# Mutating a nanobody against a bacterial HIT family protein

The target is a bacterial protein of the HIT (histidine triad) family. The nanobody's site on it combines a stretch near the N-terminus, running through a short helix and a strand, with a nearby loop and the face of a later helix.

Target sequence: MPCPFCAMPVERVIAENESGFVIRDGFPVSPGHTLIIPHRHIGSFFELNQQERDDLFELLDQAKLVLDQEFKPNAYNIGINDGPAAGQTVPHLHIHLIPRFDGDMADPRGGVRYVIPEKADYWTAR

Starting nanobody: EVQLVESGGGLVQPGGSLRLSCAASGVISSNNIMGWFRQAPGKGREFVATHSSFGGKSRTNYADSVKGRFTISRDNAGNSVYLQMNSLRAEDTAVYYCLFRNYSSTNPFNYYDYWGQGTQVTVSS

Folding the sequences together gives this model.
Amino acid sequence: MPCPFCAMPVERVIAENESGFVIRDGFPVSPGHTLIIPHRHIGSFFELNQQERDDLFELLDQAKLVLDQEFKPNAYNIGINDGPAAGQTVPHLHIHLIPRFDGDMADPRGGVRYVIPEKADYWTAR
Amino acid sequence: EVQLVESGGGLVQPGGSLRLSCAASGVISSNNIMGWFRQAPGKGREFVATHSSFGGKSRTNYADSVKGRFTISRDNAGNSVYLQMNSLRAEDTAVYYCLFRNYSSTNPFNYYDYWGQGTQVTVSS
Repeated sequence: MPCPFCAMPVERVIAENESGFVIRDGFPVSPGHTLIIPHRHIGSFFELNQQERDDLFELLDQAKLVLDQEFKPNAYNIGINDGPAAGQTVPHLHIHLIPRFDGDMADPRGGVRYVIPEKADYWTAR
Repeated sequence: EVQLVESGGGLVQPGGSLRLSCAASGVISSNNIMGWFRQAPGKGREFVATHSSFGGKSRTNYADSVKGRFTISRDNAGNSVYLQMNSLRAEDTAVYYCLFRNYSSTNPFNYYDYWGQGTQVTVSS
């Protein structure tokens, strides 16, 4: 199957630099859910060279500033599903930048710990 | 401002070739994308190909429908983009538009898109 990120239409791209580009997620979990994606077709964050990491993080920094102004979120989750065992479904690296808003969950504690839900809570007495 | 001048359209038989040209002039950033979109009657504008230039590196990208048949390139100065269209088919019939996306040198989210006037490509027996 063709990779959806390798041939991204220019209309979807909201920012771009030497190593990567930025789009809004097609299935957002929150307003402004954003993806930072390398140009090169690689599946793993650990396959990036140093220049690519620097360039992608520049896009991430700028994306946060744009989201701050446009959506005014209270916080962010930032994450990568690196490999199928971690839930990667498109085998092309994409960094998730997910704006969070006060009240979007009753108890937001745990965050990324919920990748294994039964191990997430360490703060409740047991 | 960027100004675009397109040329090279026309009528061609199936299997034939055409070469489109687009020349950009004005205030041109070293970080930019040039490319081609097309619009067939009654359809939306469709991506065809782009040639990106960022930090002195270039990258090409093609729609699946044209891969292997179309080639995008730039002149040495980088101000003109060309689309070599080979093995043309009836479904390639459309108005082809040149895109110039001019980026800020300091903010990758700041850019402006310039579009050409369009040039007609007709593939017919």

Residues are numbered sequentially along each chain, without an antibody numbering scheme. The site offers nonpolar side chains at target V10, I14, V22, L59, A63 and V66, alongside polar ones at E16, N17, E18 and H39.

All structures and outcomes here come from computational prediction, not from measurement. Each variant is compared with the baseline, the best design so far.

## F54H

Problem: Can histidine replace the phenylalanine at position 54 in the binder's CDR2?

Solution: F54H comes out behind in the prediction and is dropped. F54 lies against target E16, N17 and E18, whereas the histidine variant cannot be placed reliably. A smaller, more polar ring may cover this patch less well, despite the polar neighbors.

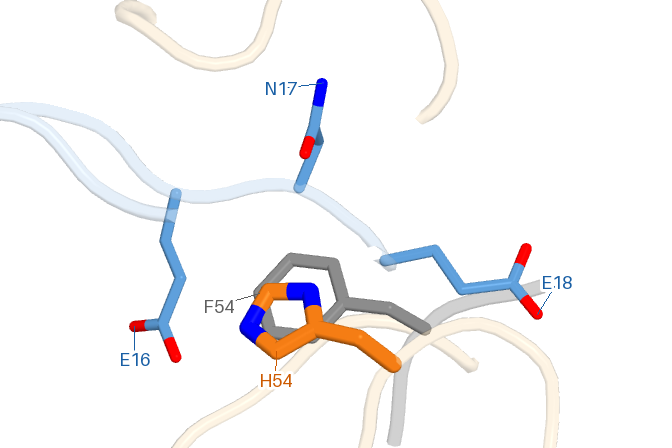
F54H beside target E16, N17 and E18, with the old side chain in gray, the new one in orange and target residues in blue. Dashes in these pictures mark polar contacts in a single prediction; only those that persist from model to model count as bonds in the text.

## Y111F

Problem: What happens when the binder's CDR3 tyrosine at 111 loses its hydroxyl?

Solution: With Y111F the modelled interface improves, and this variant becomes the baseline. Y111 rests on target I14 and hydrogen bonds to the backbone of V13. Phenylalanine gives up that bond but keeps the I14 contact. The ring seems to be the useful part, and the hydroxyl's bond may not repay the cost of taking it out of water.

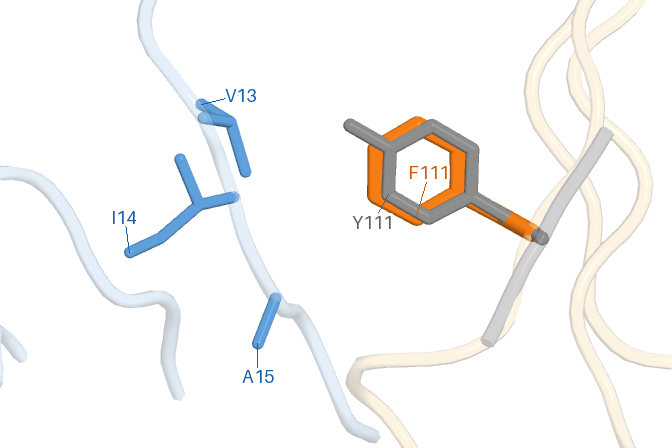
Y111F with target V13, I14 and A15.

## P108I

Problem: How does isoleucine fare in place of the binder's CDR3 proline at 108?

Solution: P108I scores far below the baseline and is discarded. In the baseline, P108 sits against target L59 and Q62 and makes a backbone-to-backbone hydrogen bond with E16. The variant has no dependable binding mode. Proline's ring restricts the backbone, so replacing it may change the shape of the loop.

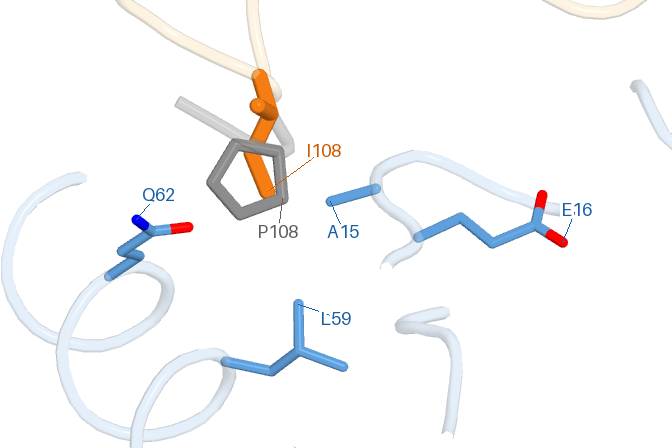
P108I among target A15, E16, L59 and Q62.

## F54V

Problem: Can a small, branched side chain stand in for the ring at binder position 54?

Solution: F54V is predicted to be harmless, scoring about level with the baseline, which stays in place. Valine still touches target E16 and N17 but no longer reaches E18.

Elsewhere, binder I33 gains contact with target V10 and binder S52 hydrogen bonds to E16, while binder R101 loses its packing against V10 and P108 its backbone bond to E16. These shifts may offset one another, and an aromatic ring appears optional here.

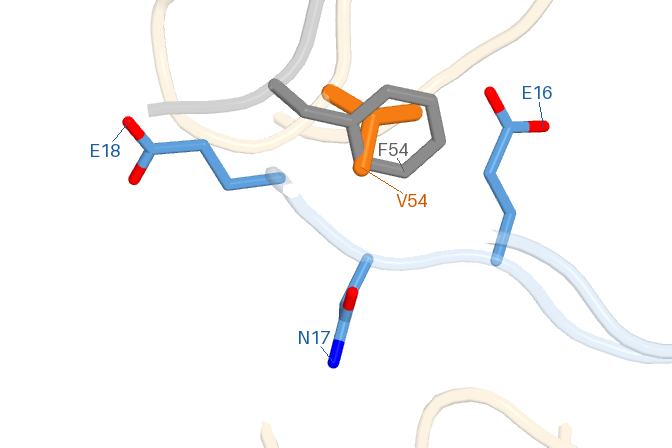
F54V next to target E16, N17 and E18.

## R59Y

Problem: Can tyrosine do the job of the binder's CDR2 arginine at 59?

Solution: R59Y is predicted to bind much worse, so arginine stays. R59 both lies against target H39 and hydrogen bonds to it. With tyrosine, the placement of the nanobody becomes uncertain. A rigid ring probably cannot present a hydrogen-bonding group where the long, flexible arginine does.

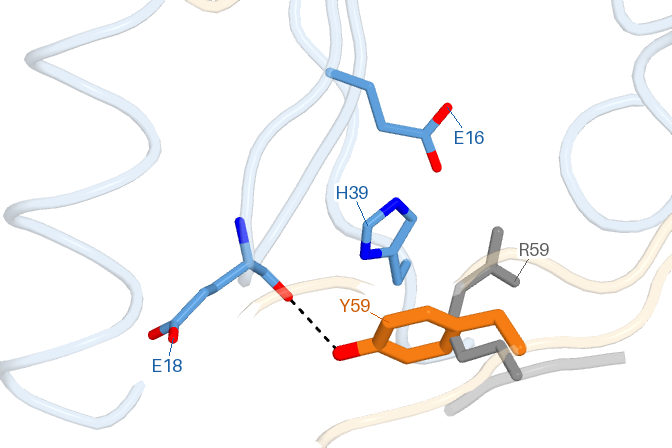
R59Y with target E16, E18 and H39.

## R101T

Problem: What does a short polar side chain do at position 101 in the binder's CDR3?

Solution: The modelled interface deteriorates sharply with R101T, which is set aside. R101 rests against target V10 and hydrogen bonds to the backbone of V10 and V13. The variant yields no trustworthy complex, and threonine is probably too short to reach those backbone groups.

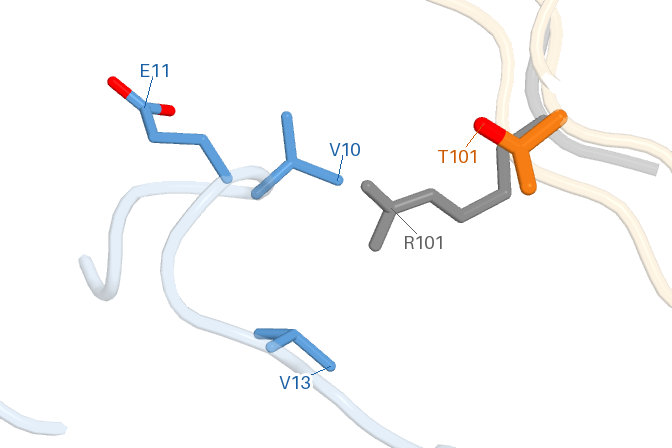
R101T, overlaid on the baseline's pose, with target V10, E11 and V13.

## R59Q

Problem: Is glutamine, flexible and polar but uncharged, a match for binder R59?

Solution: R59Q comes out far behind in the prediction and is not kept. Arginine's hydrogen bond and packing with target H39 give way to an unreliable model. Glutamine can donate hydrogen bonds too, so arginine's extra reach or its charge may be what counts.

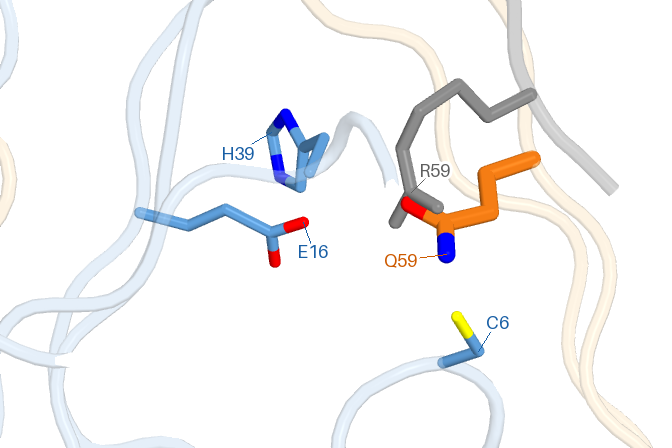
R59Q near target C6, E16 and H39.

## P108L

Problem: Does leucine, which branches farther from the backbone than isoleucine, suit binder position 108?

Solution: P108L is predicted to be very harmful, and proline remains. Leucine might seem a natural partner for target L59, but the prediction finds no convincing arrangement to replace proline's contacts with L59, Q62 and E16. As with isoleucine, hydrophobic bulk seems a poor substitute for proline's shape.

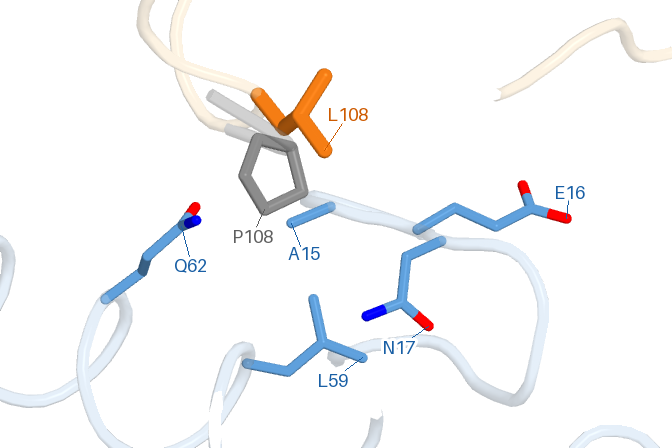
P108L among target A15, E16, N17, L59 and Q62.

## I33T

Problem: What follows from swapping isoleucine for threonine at position 33 in the binder's CDR1?

Solution: I33T scores above the baseline and is carried forward alongside Y111F. In the outgoing baseline, I33 only grazes target V10 and E16, and T33 does the same, so the contacts do not explain the gain. One possibility is that a smaller, polar side chain suits a loosely packed spot near a glutamate.

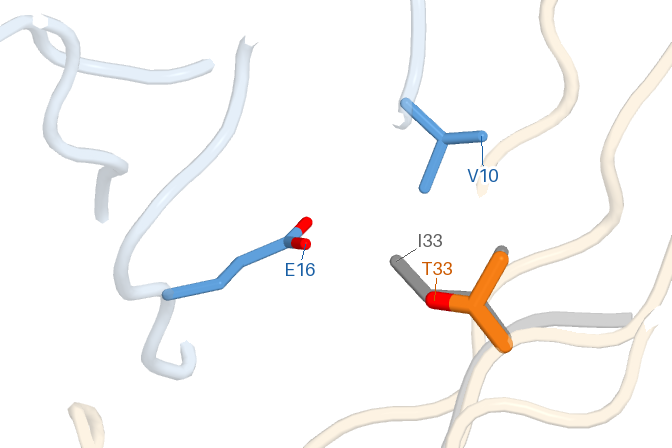
I33T with target V10 and E16.

## R101M

Problem: Can methionine, long but nonpolar, take over from binder R101?

Solution: R101M scores far below the new baseline and is dropped. Methionine could in principle lie along target V10, but it cannot donate arginine's hydrogen bonds to the V10 and V13 backbone, and no credible binding mode emerges. Together with threonine, this suggests that the position needs both length and a donor at the tip.

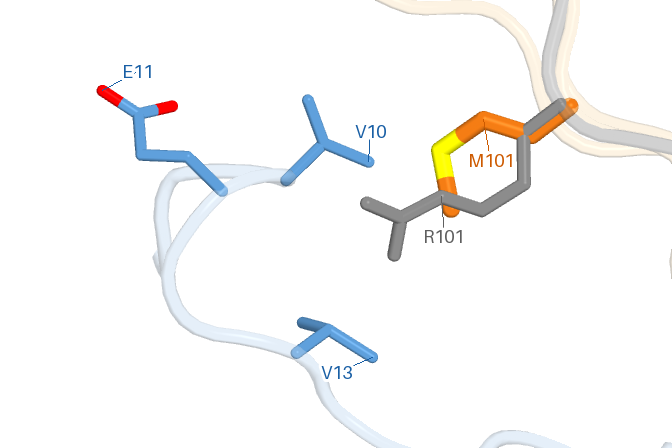
R101M, superimposed on the baseline's pose, with target V10, E11 and V13.

## F54Y

Problem: What does adding a hydroxyl to the ring of binder F54 do?

Solution: F54Y falls far behind in the prediction and is left out. Tyrosine touches target E16, N17 and E18 just as phenylalanine does, while binder P108 loses its backbone bond to E16. That loss is an incomplete explanation, since F54V shares it without a penalty. As with histidine, added polarity may be the difficulty.

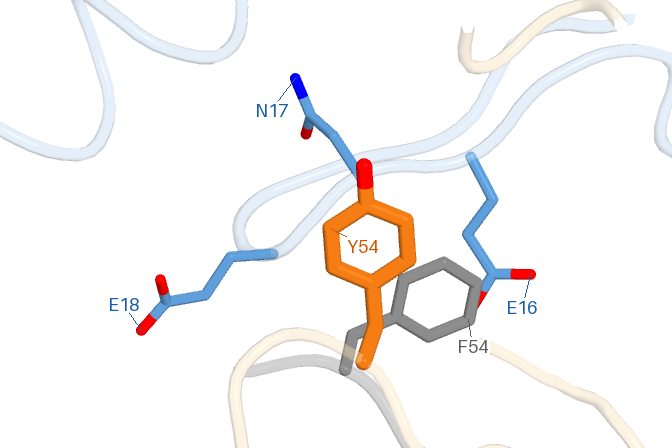
F54Y against target E16, N17 and E18.

## F111L

Problem: Does binder position 111 need an aromatic ring, or will leucine serve?

Solution: F111L is predicted to bind much worse, so phenylalanine is retained. Both side chains contact target I14, leaving no change of partner to account for the drop. A broad, flat ring may cover I14 or support CDR3 better, which would also fit tyrosine being workable here.

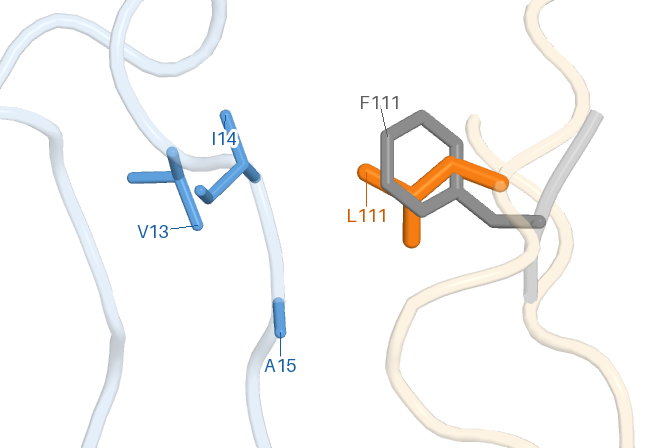
F111L with target V13, I14 and A15.

## R59T

Problem: How does the much shorter threonine behave at binder position 59?

Solution: With R59T the modelled interface deteriorates, and the baseline is unchanged. Threonine still touches target H39 but loses the hydrogen bond. Binder S52 gains a hydrogen bond to target E16, and binder D64 meets target P2, without making up the difference. Threonine is less damaging than tyrosine or glutamine, perhaps because it is easier to accommodate.

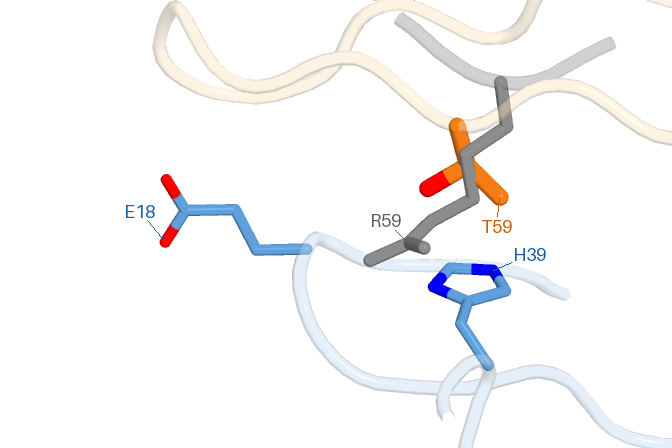
R59T near target E18 and H39.

## P108G

Problem: What happens when glycine removes the side chain at binder position 108 altogether?

Solution: P108G scores far below the baseline and is discarded. The backbone bond with target E16 survives, but the contacts with L59 and Q62 disappear. Glycine also makes a loop more flexible. With larger and smaller replacements both faring poorly, proline probably contributes a combination of compact packing and rigidity.

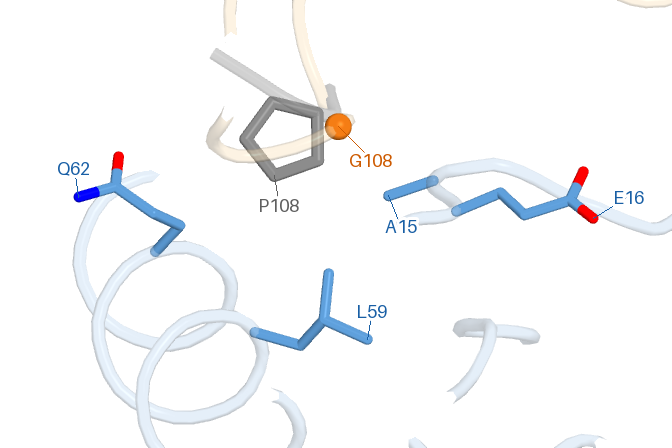
P108G among target A15, E16, L59 and Q62.

## F109W

Problem: Is there room for tryptophan at position 109 in the binder's CDR3?

Solution: F109W is predicted to be strongly harmful and is not adopted. F109 nestles among target I14, A15, V22, Q62, A63 and V66, and tryptophan meets the same residues, so the contacts alone give no reason. This largely nonpolar pocket may be too snug for the double ring, or unsuited to its polar NH.

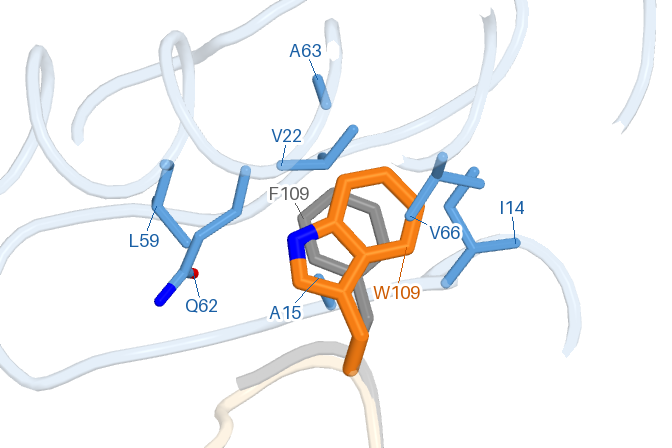
F109W surrounded by target I14, A15, V22, L59, Q62, A63 and V66.

## F54R

Problem: How does a positive charge at binder position 54 fare beside the target's glutamates?

Solution: F54R comes out far behind in the prediction, and phenylalanine stays. Arginine keeps contact with target N17 and E18 but trades packing against E16 for a hydrogen bond to its backbone, forming no salt bridge. Binder D64 also picks up target P2. Across the variants at 54, nonpolar cover seems to matter more than matching the patch's charge.

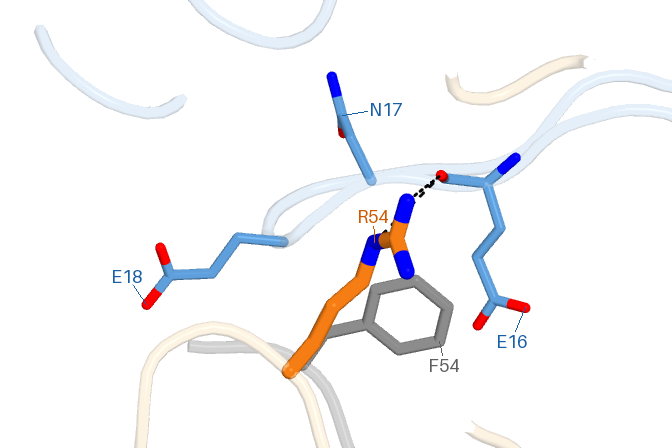
R54 of the F54R variant with target E16, N17 and E18.

## The resulting design

The best design carries Y111F and I33T. It is predicted to bind far better than the starting nanobody, although confidence in its modelled interface is only moderate.

Final sequence: EVQLVESGGGLVQPGGSLRLSCAASGVISSNNTMGWFRQAPGKGREFVATHSSFGGKSRTNYADSVKGRFTISRDNAGNSVYLQMNSLRAEDTAVYYCLFRNYSSTNPFNFYDYWGQGTQVTVSS

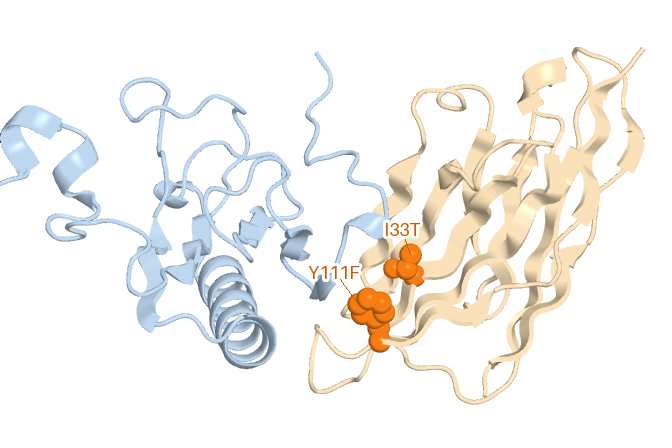
The whole final complex, with the target in pale blue, the binder in pale orange and the side chains that differ from the start as orange spheres.

## What this target wants from a binder

The predictions favor a CDR3 that fits the target's nonpolar surface closely. Binder P108 sits against target L59 and Q62, F109 fills the pocket between strand and helix, and F111 covers target I14. Larger aliphatic residues or glycine at 108, tryptophan at 109 and leucine at 111 all carry large predicted penalties.

They also favor arginine at two binder positions, with R101 bonding to the backbone of target V10 and V13, and R59 to target H39. None of the shorter, aromatic or nonpolar substitutes tried there matches it.

At binder position 54, the predictions prefer nonpolar phenylalanine or valine and argue against polar rings or arginine, despite the acidic surroundings. At the loosely engaged position 33, they prefer threonine to isoleucine. Finally, an extra hydrogen bond is no guarantee of a better modelled interface: Y111F gives one up and comes out ahead, while F54R adds one and falls far behind.